# A nanobody against an archaeal sulfur transfer protein

Our starting design is a 124-residue nanobody that lays its CDR3 loop along a strand of its target, a sulfur transfer protein involved in thiamine biosynthesis, from Euryarchaeota. Every structure and binding effect described here is computed, not measured.

Target sequence: MKVKVKVSLVGFEPKEKELILEENSTYLDILNIFSINPESVLILKDGSPVPLDDVVEEGEIKIMKVISGG

Starting nanobody: QVQLVESGGGLVQPGGSLRLSCAASGFTSSIKIMAWFRQAPGKEREGVSWLSIDDGDTTYVDSVKDRFTISRHNANNTVYLQMNMLKPEDTAIYYCAAIKLKVFIVTSDDYDYWGQGTQVTVSS

Numbering runs sequentially along each chain and follows no antibody scheme. In the binder's CDR3, F104 and V106 form backbone-to-backbone hydrogen bonds with target I20 and E18, respectively, as neighboring strands do in a sheet. Binder L101, V103 and I105 cover a nonpolar patch made of target L19 and the helix residues I33 and F34.

Further along the loop, binder T107 hydrogen-bonds to the backbone of target E18, while D109 and D110 form salt bridges with target K15 and K17. From CDR2, binder D57 pairs with target K2, and T59 rests against target K2 and I20.

## The nonpolar patch and the CDR2 flank

How would binding to the target shift if the binder took on I105E? It would likely weaken a great deal. The isoleucine lies against target L19 and F34, and with glutamate there the model finds no reliable placement for the binder. A carboxylate is costly to strip of water, and these nonpolar neighbors presumably offer nothing in return.

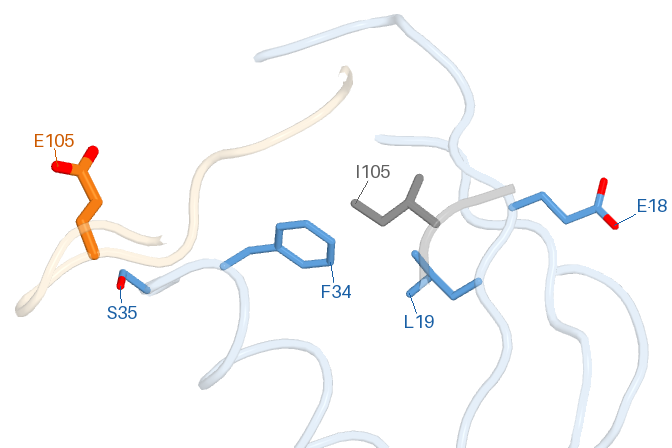
I105E laid onto the earlier pose, with the old side chain in gray, the new one in orange, and target E18, L19, F34 and S35 in blue. The close-ups each come from a single predicted structure, whose polar contacts are dashed; the discussion ignores those that don't recur across predictions.

If W50L were made, would you call the result a stronger or weaker binder? Much weaker, by prediction. This CDR2 tryptophan only grazes target I20, yet the leucine mutant has no convincing bound arrangement. So slight a contact does not explain the loss, though the large ring may support the binder's own loops.

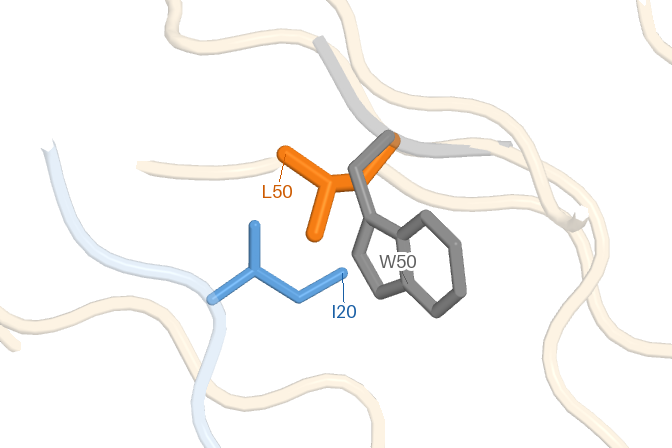
W50L superimposed on the earlier pose, beside target I20.

What is the verdict on I105P? Strongly detrimental, in the model. Where isoleucine meets target L19 and F34, proline leaves the complex without a dependable structure. Proline restricts the backbone and lacks an amide hydrogen, so it probably distorts the strand between binder F104 and V106.

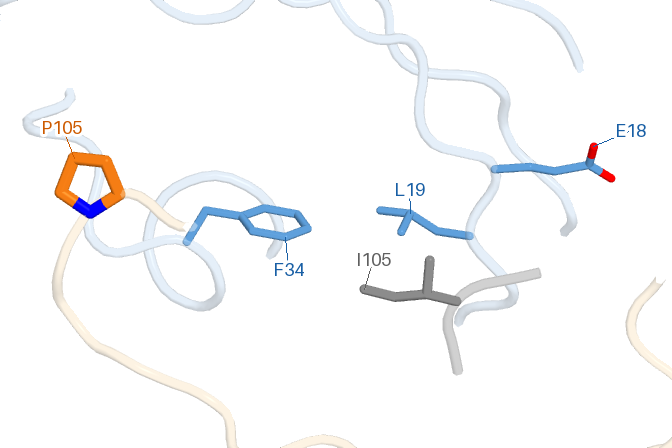
I105P laid onto the earlier pose, with target E18, L19 and F34.

Does D57P cost us anything in binding to the target? Yes, predicted binding falls, though less steeply than for the previous mutants. Binder D57 forms a salt bridge with target K2 despite lying near the like charge of target E22, and the proline mutant cannot be placed with confidence. Any relief from repulsion seems outweighed by losing the charge pair, constraining the loop, or both.

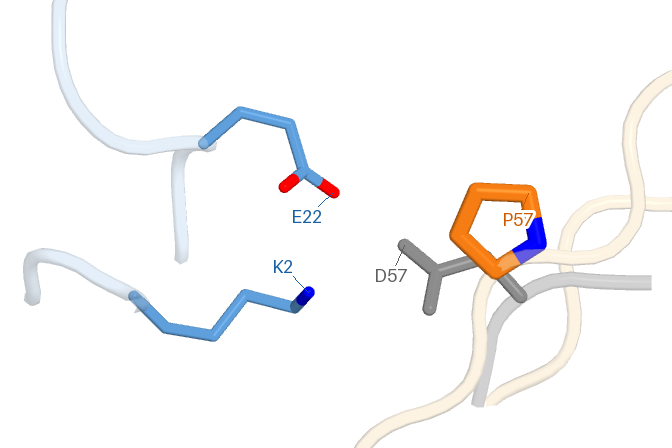
D57P with target K2 and E22.

How would binding shift with L101A? It would probably weaken sharply. Binder L101 leans on target F34, and with alanine no trustworthy binding mode emerges. A lone methyl group is likely too short to reach the aromatic ring and shield it from water.

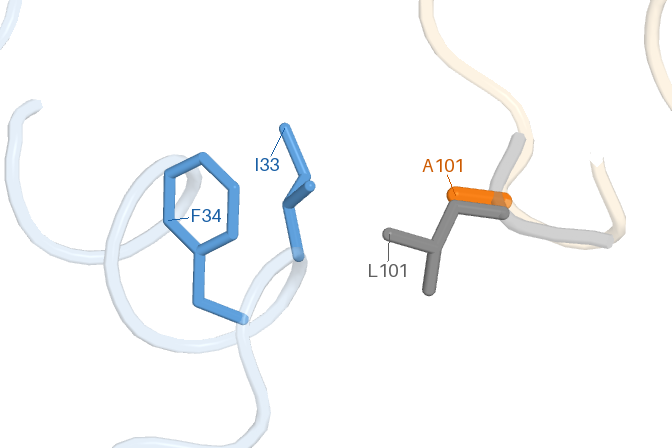
L101A beside target I33 and F34.

Would you call the I105N mutant a stronger or weaker binder? It is expected to be far weaker. Isoleucine's contacts with target L19 and F34 again give way to an uncertain placement. Asparagine is uncharged and similar in size, which suggests that this site dislikes polarity even without a charge. The starting design is still the current lead.

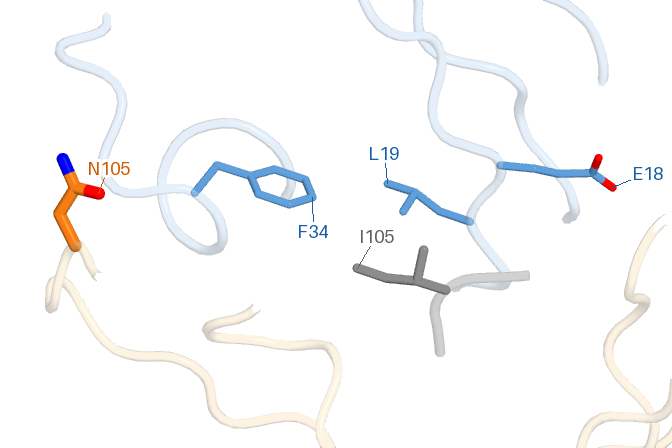
I105N overlaid on the earlier pose, with target E18, L19 and F34.

## Positions off the contact surface

What is the verdict on I99M? Beneficial, by prediction, and this mutant becomes the current lead. Neither residue at this CDR3 position keeps a contact with the target, but elsewhere binder D109 now rests against target P14. The flexible, unbranched methionine may let the loop settle differently, which would make the benefit indirect.

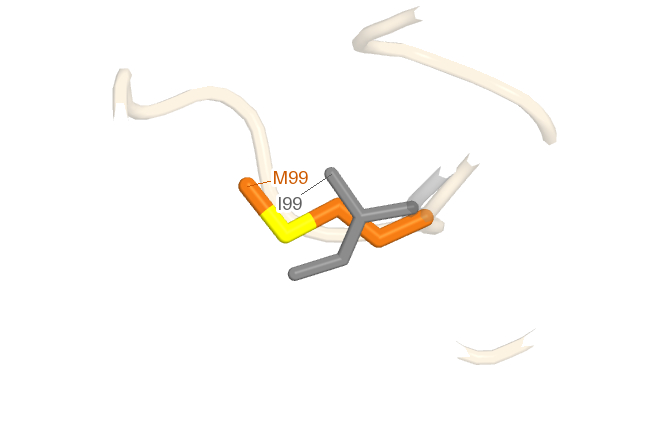
I99M, with no target residue close enough to be drawn.

Does I53T cost us anything? No, computed binding holds at about the same level. This CDR2 position makes no lasting target contact with either side chain. Binder D109 loses its new contact with target P14, so that contact alone probably does not explain the gain from I99M. The current lead keeps I53.

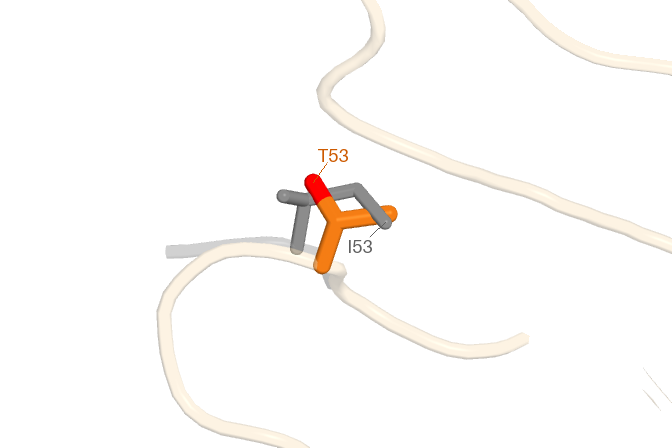
I53T, with no target residue near enough to appear.

## Around target I20

How would binding shift if the binder took on V106F? It would likely weaken severely. Valine packs against target E18 and I20 while its backbone bonds to E18, whereas the phenylalanine mutant has no well-defined fit. Paired backbones fix the spacing between chains, and a bulky ring may not fit where a compact, strand-favoring valine does.

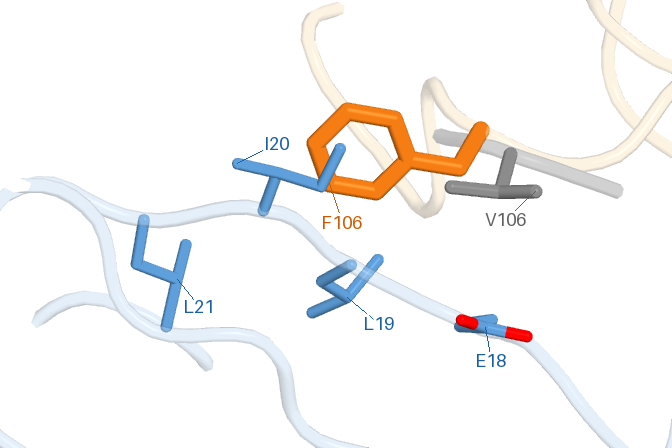
V106F laid onto the earlier pose, with target E18, L19, I20 and L21.

If T59Y were made, would the result be a stronger or weaker binder? Stronger, the model says, and the replacement joins I99M in the current lead. Just before this change, binder T59 touches only target K2, whereas tyrosine reaches both K2 and I20. Its broad ring plausibly spans the lysine's hydrocarbon stem and the isoleucine. Target I20 thus appears to have room for an added ring from CDR2 position 59, though not from position 106.

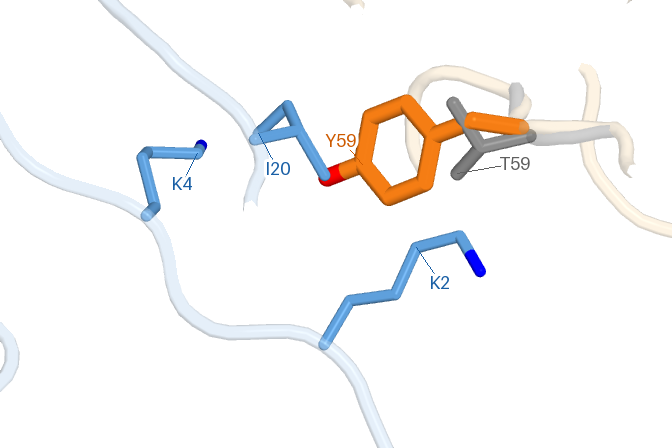
T59Y with target K2, K4 and I20.

## Along CDR3, and back to CDR2

And the verdict on D110Y? Heavily detrimental, as computed. Binder D110 forms a salt bridge with target K17, and the tyrosine mutant cannot be positioned reliably. A ring can lie along a lysine, but it cannot supply the opposite charge that this site seems to need.

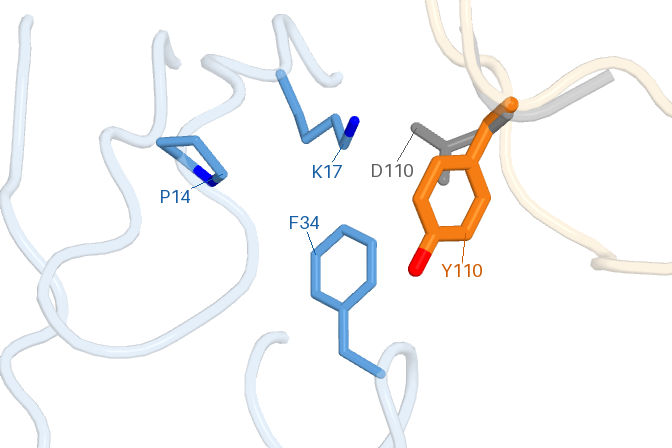
D110Y with target P14, K17 and F34.

Does I53T cost us anything now that the binder carries Y59? No, predicted binding again holds. Neither isoleucine nor threonine steadily engages the target. The position appears to tolerate this swap in both backgrounds, but it brings no clear gain and is not carried forward.

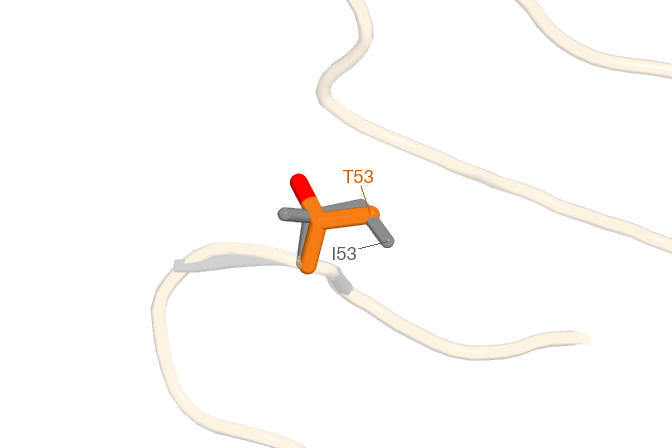
I53T in the Y59 background, with no target residue within drawing range.

How would binding shift with S108T? It would probably strengthen, and the current lead takes on this replacement too. Neither serine nor threonine holds a target contact here, but neighboring binder T107 gains packing against target E18. Threonine branches at its beta carbon, which narrows the backbone's options and may steady this stretch of CDR3.

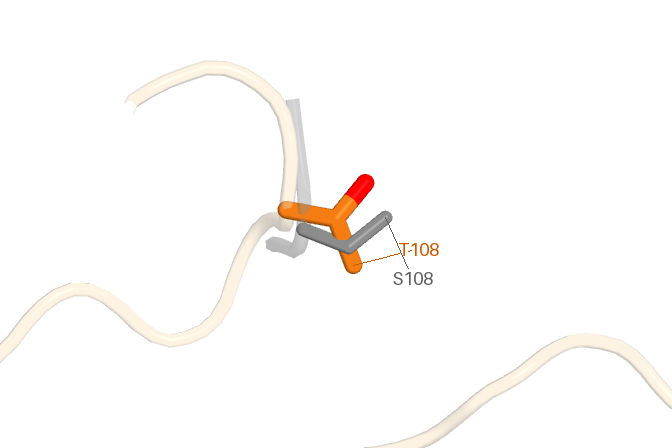
S108T, with no target residue close enough to show.

Would you call the I105V mutant stronger or weaker? Neither, since its predicted binding is comparable, and the current lead keeps I105. Valine retains the contact with target L19 but no longer reaches F34. Losing F34 alone is therefore unlikely to explain glutamate, proline and asparagine at this position. What valine shares with isoleucine, and they lack, is a nonpolar, beta-branched side chain suited to a strand.

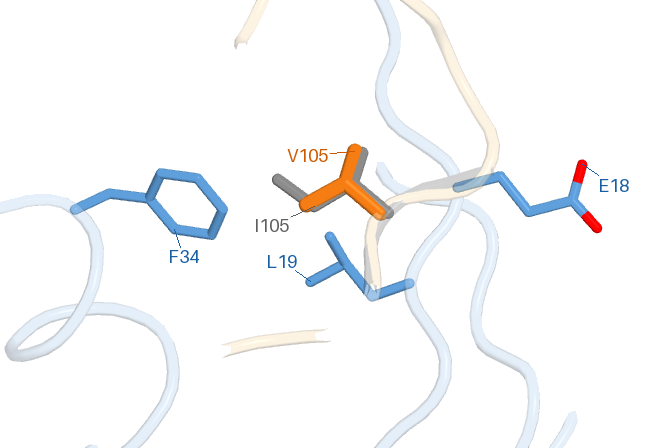
I105V with target E18, L19 and F34.

Does D110W cost us anything? Yes, a great deal of binding is predicted to be lost. The aspartate that pairs with target K17 is gone, and the model settles on no clear complex. Tryptophan and tyrosine both remove the charge and add bulk, so we cannot separate those two possible causes.

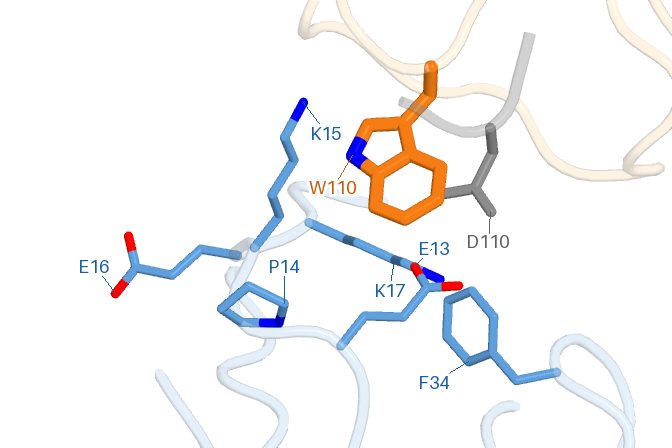
D110W among target residues including E13, P14, K17 and F34.

What is the verdict on T107S? Markedly detrimental, by prediction. Binder T107 packs against target K17 and E18 and hydrogen-bonds to the E18 backbone, whereas serine merely brushes target E16, K17 and E18. Serine keeps the hydroxyl yet loses the bond, suggesting that threonine's methyl group both supplies packing and holds the hydroxyl in position. The current lead keeps T107.

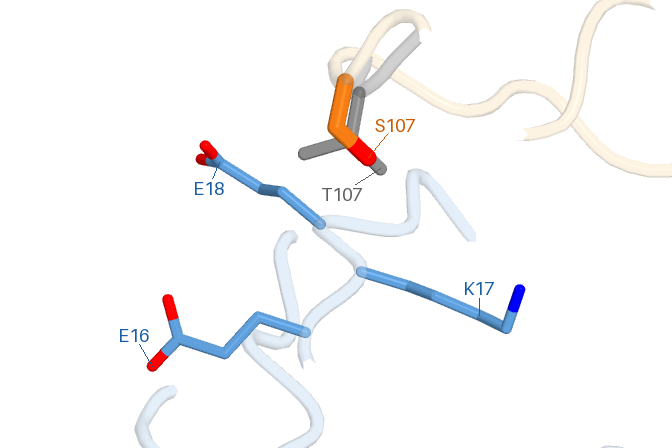
T107S with target E16, K17 and E18.

## The whole interface

The best design overall is T59Y+I99M+S108T. It is predicted to be a far better binder than the starting design, and its interface is modelled with confidence.

Final sequence: QVQLVESGGGLVQPGGSLRLSCAASGFTSSIKIMAWFRQAPGKEREGVSWLSIDDGDTYYVDSVKDRFTISRHNANNTVYLQMNMLKPEDTAIYYCAAMKLKVFIVTTDDYDYWGQGTQVTVSS

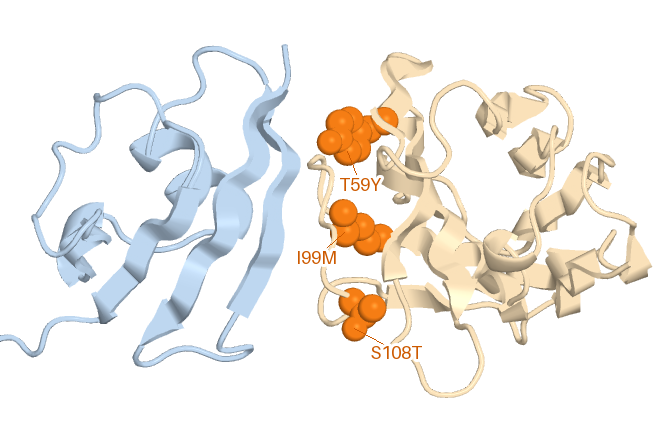
The final complex, with the target in pale blue, the binder in pale orange, and the side chains changed by T59Y+I99M+S108T as orange spheres.

What, then, does this target want from a binder? The predictions favor a CDR3 strand whose F104 and V106 pair with the backbone of target I20 and E18. Beside it, they favor nonpolar cover for target L19, I33 and F34: leucine's reach at binder position 101, the existing valine at 103, and isoleucine or valine at 105.

Around that core, they favor binder threonine at 107 against target K17 and E18, aspartates at 57 and 110 facing target K2 and K17, and tyrosine at 59 across target K2 and I20. Binder W50, M99 and T108 are preferred despite little or no direct contact, perhaps because they shape the loops.

The predictions argue against polar or charged side chains at binder position 105, proline at 57 or 105, large aromatic rings at 106 or 110, and trimming the side chains at 50, 101 or 107.